The target was a copper-binding protein of the plastocyanin/azurin family from Oligoflexus, possibly a single domain of it. The site lay mostly on strands near the C-terminal end, together with neighbouring loops.

Target sequence: MKTFLMTLSVCFAAGNLFTSAVGHGKPNREIHHVRIKNMVFEPALLQAKAGDMIQWTNEDIVPHTATGPNFDSGPIAPGVTWTVTLNEAGIIAYKCSYHPTMVARVQVSPPSK

The binder was an antibody Fv, with a heavy chain (HC) and a light chain (LC), each numbered sequentially.

Starting design: VH: EVKLHQSGAELVNPGASVKISCKAPGYTFTGYFMEWVKQRPGHGLEWIGEIVPDFGFTNYNEKFKDKATFTADTSSNTAYMQLSSLTSDDSAVYYCAKLGFKYWGQGTTVTVSS VL: DIELTQSPSSMYASLGERVTITCKASQDIKKNLNWFQQKPGKSPKTLIYHADHLKDGVPSRFSGSGSGQDYSLIISSLEFEDMGIYYCLQQFTTRPTFGGGTKLELK

The two are predicted to dock like this:
Amino acid sequence: MKTFLMTLSVCFAAGNLFTSAVGHGKPNREIHHVRIKNMVFEPALLQAKAGDMIQWTNEDIVPHTATGPNFDSGPIAPGVTWTVTLNEAGIIAYKCSYHPTMVARVQVSPPSK
Amino acid sequence: EVKLHQSGAELVNPGASVKISCKAPGYTFTGYFMEWVKQRPGHGLEWIGEIVPDFGFTNYNEKFKDKATFTADTSSNTAYMQLSSLTSDDSAVYYCAKLGFKYWGQGTTVTVSS
Amino acid sequence: DIELTQSPSSMYASLGERVTITCKASQDIKKNLNWFQQKPGKSPKTLIYHADHLKDGVPSRFSGSGSGQDYSLIISSLEFEDMGIYYCLQQFTTRPTFGGGTKLELK
């Protein structure tokens, strides 16, 4: 029953490791970090699994977006972080809508068998 | 199901150029990669490169960077590959593919005559 | 570039036989491997994606397995329409590469 504990908890600052979820396997949803710096997404190619999250952090002094077919951050101000969950397997492109040459790709694998 | 429709066969002279089209459904066209592949008889499959049509982003195999040019027309959901300075080595079947090569076009045969 | 080495390059097999075709990558590609079938005069047809996921509409006698550098396509019981050339492809990097192909012929 329970189970989808959305884990708001920043309070997890803790930090380490103890899953609060139940079950036999672990809740192995990863958070992938992408830096936005020097007018590029770093890394420009991300390997992820369905259910993982991407967290962009804008380290430039101008605003950027992360805009793809299924998500759009809107402005990510300097120093701000934006996060999305990757729900579908597939290969998608995304860009900064202010700077069209800033393009990246995410390869989302299906869940493990 | 994603259906990709390519333009018809081309017979061209050496040194000329040819432009191949590939039309995809609109829901898979913008924001997704279109791949281009070459197959010569007996030589297997070679990846030429890719385009994200609405971004204008291209990524070419170094071997083909001076041979192939990708463009797209989002209003017609059609991608194009132009091959320039044709030689007999360019005689091949060319395919478009989408969604990580999950769906393939029917192929376009280019024959470079002498 | 990531090289994919397919084995065998060609083979003969009998109807009903279990057929295994292998694809070895020059590095770990984390299951980013697809399998295609191509019949004469036709475009490639996707069988398997992400190493072991069967594409909808492909007969269940086809399966894929593997991880790391070593991958296999298996036909559990060969049928006449399975004759053709089989290719693997990796998409682990932004520069996909294909295996050299395996021609499967009826004995």

Binder residues carry an HC or LC label; all others belong to the target. Every structure, and every gain, loss or lack of change, was a computational estimate rather than a measurement.

## Step 1: HC position 32

HC Tyr32→Phe, in CDR-H1, was predicted to be deleterious. The tyrosine had rested against Pro69 and Ile92, whereas the variant could not be placed reliably on the target. Only a hydroxyl was removed, and those nonpolar contacts did not explain why it mattered.

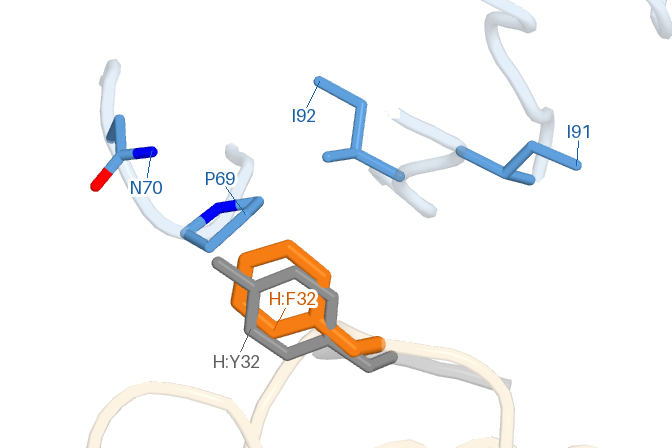
HC Tyr32→Phe near Pro69, Asn70 and Ile92, with the old side chain gray, the new one orange and target residues blue. Only one of the repeated predictions is pictured each time, with dashes for its possible hydrogen bonds; the text follows the consensus of the predictions, so the two can differ.

## Step 2: HC position 52

With HC Val52→Ala, in CDR-H2, the modelled interface deteriorated. Valine had leaned on Ala93, and the variant's position was uncertain. Alanine may have been too short to fill the space beside so small a partner.

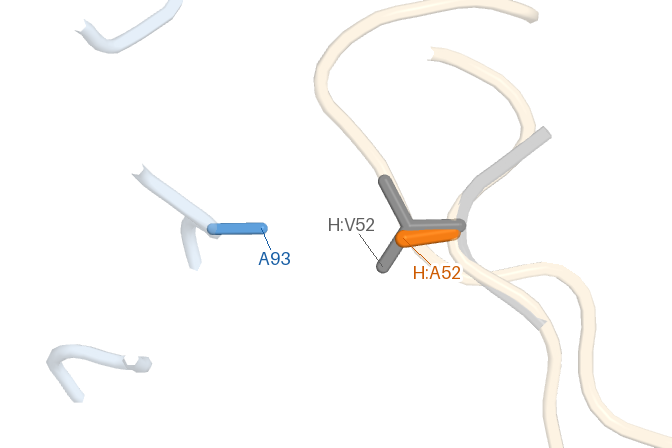
HC Val52→Ala beside Ala93, with the variant overlaid on the earlier design's pose.

## Step 3: LC position 53

LC His53→Arg, in CDR-L2, was predicted to diminish binding. Histidine had lain against Pro110 and Lys113; no dependable arrangement emerged for arginine. Trading a ring for a flexible positive side chain beside a lysine was plausibly unfavorable.

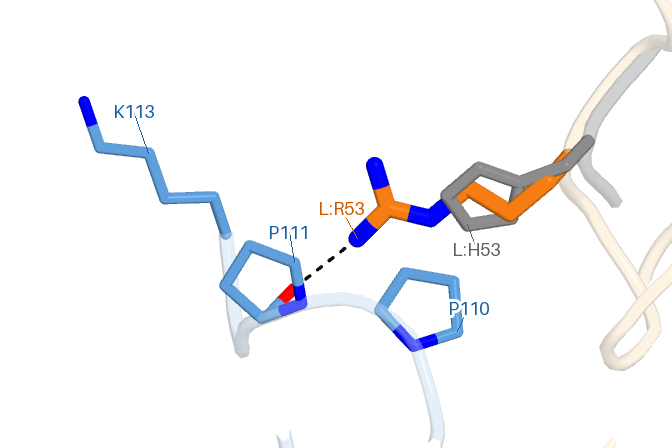
LC His53→Arg near Pro110, Pro111 and Lys113.

## Step 4: HC position 100

The replacement HC Gly100→Lys, in CDR-H3, was predicted to be deleterious. Glycine had only grazed Ile91, and the variant's placement was doubtful. A long, charged side chain may have fitted poorly next to that hydrophobic residue.

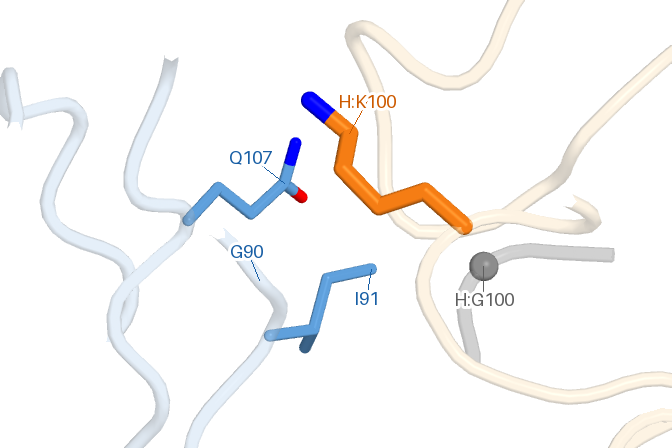
HC Gly100→Lys near Gly90, Ile91 and Gln107.

## Step 5: HC position 33

HC Phe33→Tyr, in CDR-H1, made the modelled interface deteriorate. Phenylalanine had covered Ile91, Ala93 and Arg105. The variant yielded no trustworthy complex, leaving the cause open.

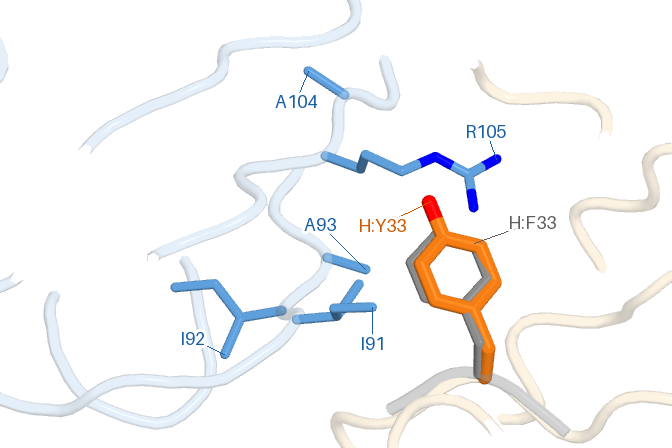
HC Phe33→Tyr near Ile91, Ala93 and Arg105, superposed on the earlier design's pose.

## Step 6: LC position 53

LC His53→Tyr was predicted to boost binding, and the variant became the running best. Tyrosine kept histidine's contacts with Pro110 and Lys113 and added a hydrogen bond to the Pro111 backbone. Aromatic rings stack well on proline, so the larger, less polar ring may itself have been the advantage.

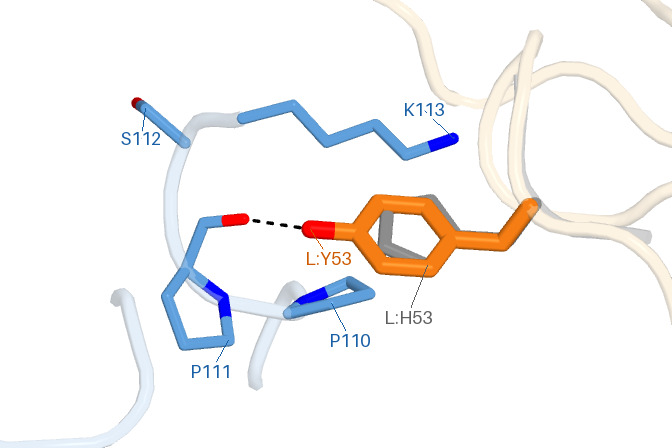
LC His53→Tyr alongside Pro110, Pro111 and Lys113.

## Step 7: HC 55 and LC 53

Together, HC Phe55→Tyr, in CDR-H2, and LC Tyr53→Asp were predicted to diminish binding sharply. The phenylalanine had spanned Ala93, Tyr94, Lys95 and Val103, while the tyrosine had engaged Pro110, Pro111 and Lys113. The variant had no reliable placement. Aspartate offered no ring for the proline, but this step could not separate the two effects.

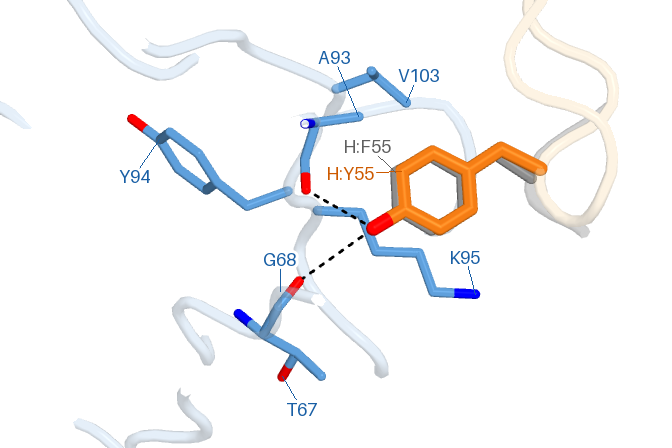
HC Phe55→Tyr near Ala93, Tyr94, Lys95 and Val103.

## Step 8: LC position 32

With LC Asn32→Trp, in CDR-L1, the modelled interface improved greatly, giving a new running best. Asparagine had scarcely reached Gln47 and Gln107. Tryptophan spread across Ile91, Gln107, Val108 and Ser109, and its broad indole probably buried surface that had been left open. The gain came despite the loss of a hydrogen bond that HC Tyr32 had made to Asn70 in the previous running best.

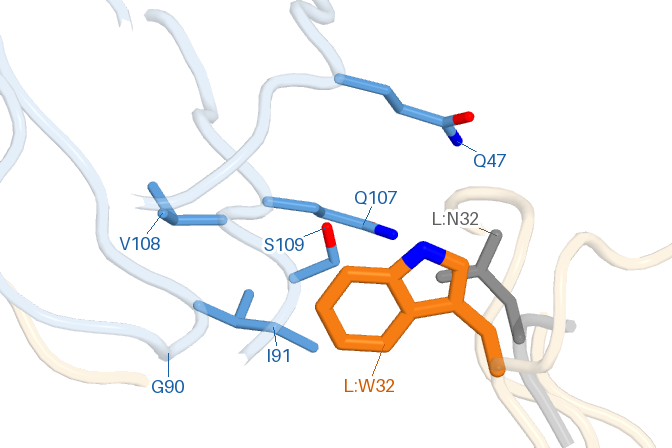
LC Asn32→Trp among Ile91, Gln107, Val108 and Ser109.

## Step 9: HC 55 and LC 52

The pair HC Phe55→Ile and LC Asp52→Gly, the latter in CDR-L2, was predicted to be strongly deleterious. Isoleucine still met Lys95 and Val103 but gave up Ala93 and Tyr94. Glycine only brushed Lys113, where aspartate had made a hydrogen bond through its backbone. Reduced coverage of the strand was a plausible cause, though either replacement could have contributed.

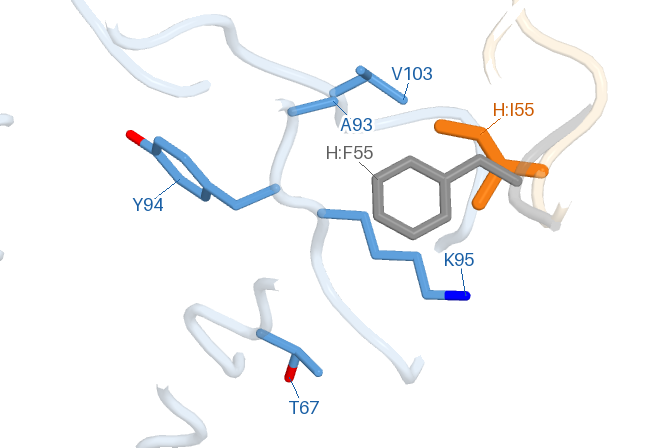
HC Phe55→Ile near Ala93, Tyr94, Lys95 and Val103.

## Step 10: LC 32 and LC 53

When LC Trp32→His was combined with LC Tyr53→Ile, the modelled interface deteriorated severely. The two rings had covered Ile91 and much of the stretch from Gln107 to Lys113, and the variant could not be positioned with confidence. Both replacements removed aromatic surface, and their shares of the loss were unknown.

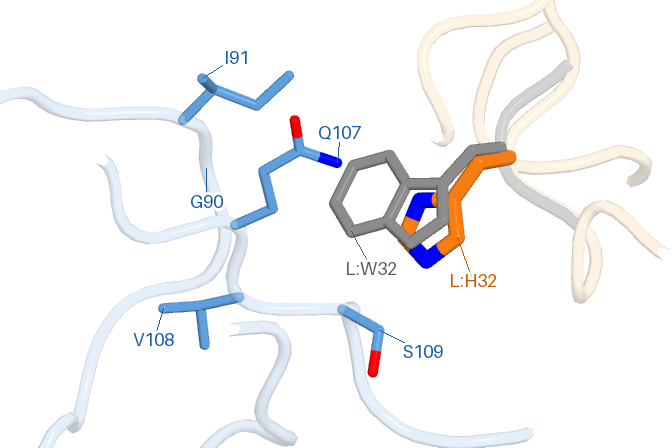
LC Trp32→His near Ile91, Gln107 and Ser109, overlaid on the earlier design's pose.

## Step 11: LC position 53

LC Tyr53→Phe was predicted to be neutral, so tyrosine stayed. Phenylalanine remained against Pro110 but lost both the Lys113 contact and the hydrogen bond to Pro111. This suggested that the ring on the proline mattered more than the hydroxyl.

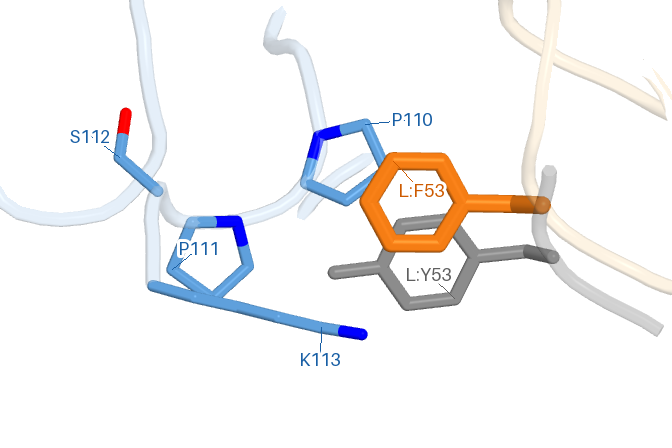
LC Tyr53→Phe beside Pro110, Pro111 and Lys113.

## Step 12: LC position 32

LC Trp32→Leu was predicted to diminish binding substantially. Leucine settled against Gln47 and left Ile91, Gln107, Val108 and Ser109. Elsewhere, HC Tyr32 regained its bond to Asn70 and LC Tyr49 met Pro110, without making up the loss. Hydrophobicity alone was apparently insufficient without tryptophan's broad, flat shape.

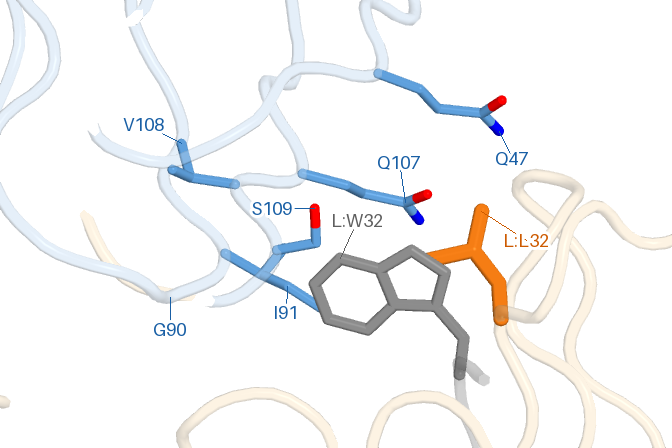
LC Trp32→Leu among Gln47, Ile91, Gln107 and Ser109.

## Step 13: HC position 33

HC Phe33→Tyr, now tried on the running best from step 8, left the modelled interface essentially unchanged and was not kept. Either ring lay against Ile91, Ile92, Ala93 and Arg105, and the hydroxyl found no partner. The same replacement had been predicted to be deleterious in step 5, so its effect seemed to depend on the rest of the design.

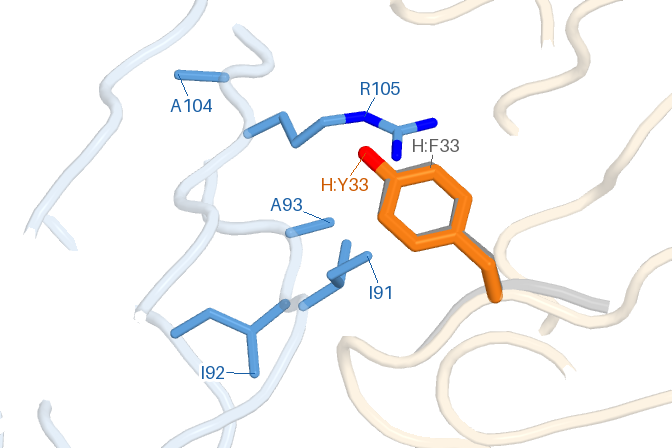
HC Phe33→Tyr near Ile91, Ile92, Ala93 and Arg105.

## Step 14: LC 49 and LC 92

LC Tyr49→Glu, in the framework, and LC Phe92→Ala, in CDR-L3, were jointly predicted to be beneficial, and both entered the running best. The tyrosine had by then no steady target contact, and glutamate only skimmed Pro110. Alanine gave up the ring's contact with Gln47 but preserved the backbone hydrogen bond to it.

Around them, LC Trp32 exchanged Ile91 for Gln47, and the LC Gln91 backbone also bonded to Gln47. The hydrogen bonds from LC Asp52 to Lys113 and from LC Tyr53 to Pro111 disappeared. Removing the phenyl ring may have let its neighbours close around Gln47, but neither replacement was tested alone.

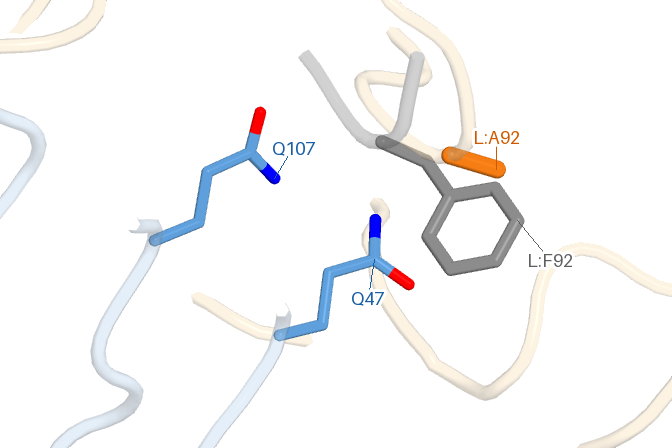
LC Phe92→Ala near Gln47 and Gln107.

## Step 15: HC position 55

On its own, HC Phe55→Tyr was predicted to be neutral, and phenylalanine was retained. Tyrosine covered the same Ala93, Tyr94, Lys95 and Val103 and added a hydrogen bond to the Ala93 backbone, perhaps only repaying the cost of taking its hydroxyl out of water. This pointed to LC Tyr53→Asp as the likelier problem in step 7, although the surrounding design had changed since.

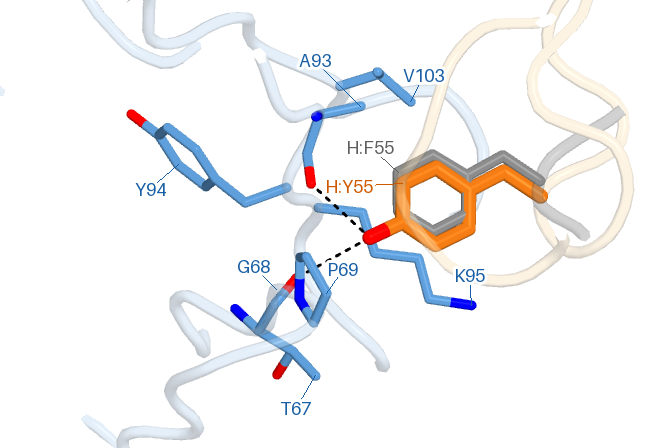
HC Phe55→Tyr against Ala93, Tyr94, Lys95 and Val103.

## Step 16: HC 32 and HC 33

The modelled interface deteriorated markedly with HC Tyr32→Trp plus HC Phe33→Leu. Tryptophan added Ile91 to the existing Pro69 and Ile92 contacts, but leucine left Ile92 and Ala93 and only grazed Ile91 and Arg105. Although LC Thr94 gained contact with Arg105, the backbone-to-backbone hydrogen bond between HC Gly31 and Ala93 was lost. The two replacements together probably unseated the loop from the strand.

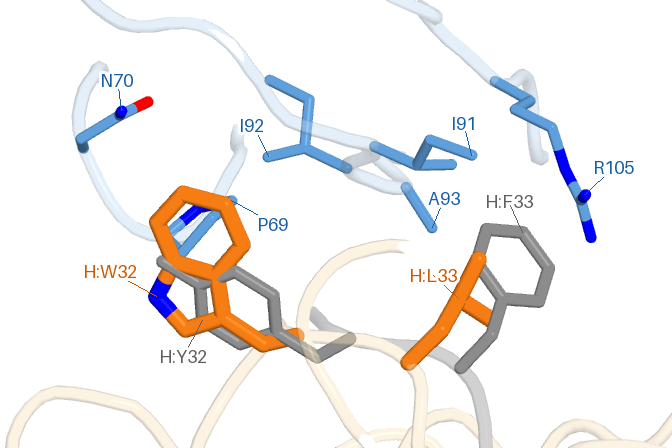
HC Tyr32→Trp and HC Phe33→Leu near Pro69, Ile91, Ile92, Ala93 and Arg105.

## Step 17: HC position 52

HC Val52→Trp was predicted to be highly deleterious. Tryptophan reached beyond valine's partner, Ala93, to Tyr94, Lys95 and Val103. However, HC Gly31 lost its bond to Ala93, and HC Phe33 lost Ile91 and Ile92. The bulky ring seemed to push CDR-H1 away, costing more than its own contacts were worth.

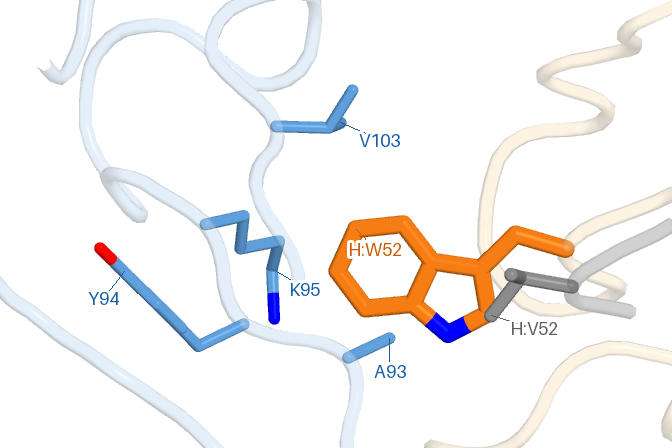
HC Val52→Trp near Ala93, Tyr94, Lys95 and Val103.

## The overall best

The best design came from step 14. It carried LC Asn32→Trp, Tyr49→Glu, His53→Tyr and Phe92→Ala, with the HC unchanged. Its interface was confidently modelled, and it was predicted to bind far better than the starting design.

Final design: VH: EVKLHQSGAELVNPGASVKISCKAPGYTFTGYFMEWVKQRPGHGLEWIGEIVPDFGFTNYNEKFKDKATFTADTSSNTAYMQLSSLTSDDSAVYYCAKLGFKYWGQGTTVTVSS VL: DIELTQSPSSMYASLGERVTITCKASQDIKKWLNWFQQKPGKSPKTLIEHADYLKDGVPSRFSGSGSGQDYSLIISSLEFEDMGIYYCLQQATTRPTFGGGTKLELK

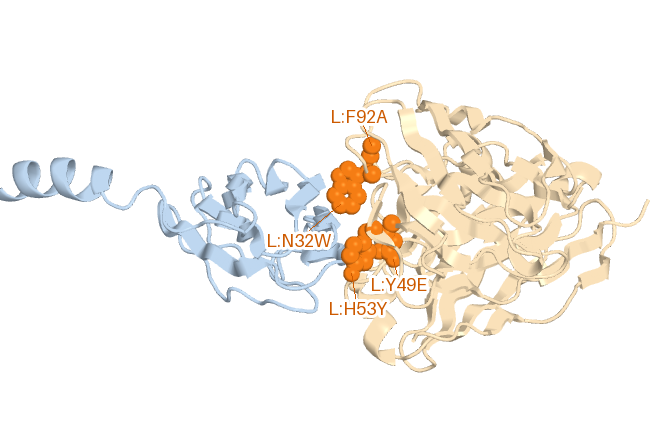
The whole final complex, with the target pale blue, the binder pale orange and side chains that differ from the start as orange spheres.

## What the target wanted

On the HC side, the predictions favored preserving the fit along the Ile91 to Lys95 strand. That meant the HC Gly31 backbone bonded to Ala93, tyrosine at HC 32, a six-membered aromatic ring at HC 33 and HC 55, and mid-sized valine at HC 52. HC Glu50, in a salt bridge with Arg105, and HC Phe57, against Val103, persisted but were never varied.

On the LC side, they favored tryptophan at LC 32, reaching Gln47 and Gln107 to Ser109, and tyrosine or phenylalanine at LC 53 against Pro110. The backbones of LC 91 and LC 92 bonded to Gln47, and alanine at LC 92 was favored in combination with glutamate at LC 49.

The predictions argued against shrinking LC Trp32, placing arginine at LC 53 or lysine at HC 100, and making HC 52 much smaller or larger. Above all, they favored broad rings where the target had open surface, provided the added bulk left CDR-H1 seated on its strand.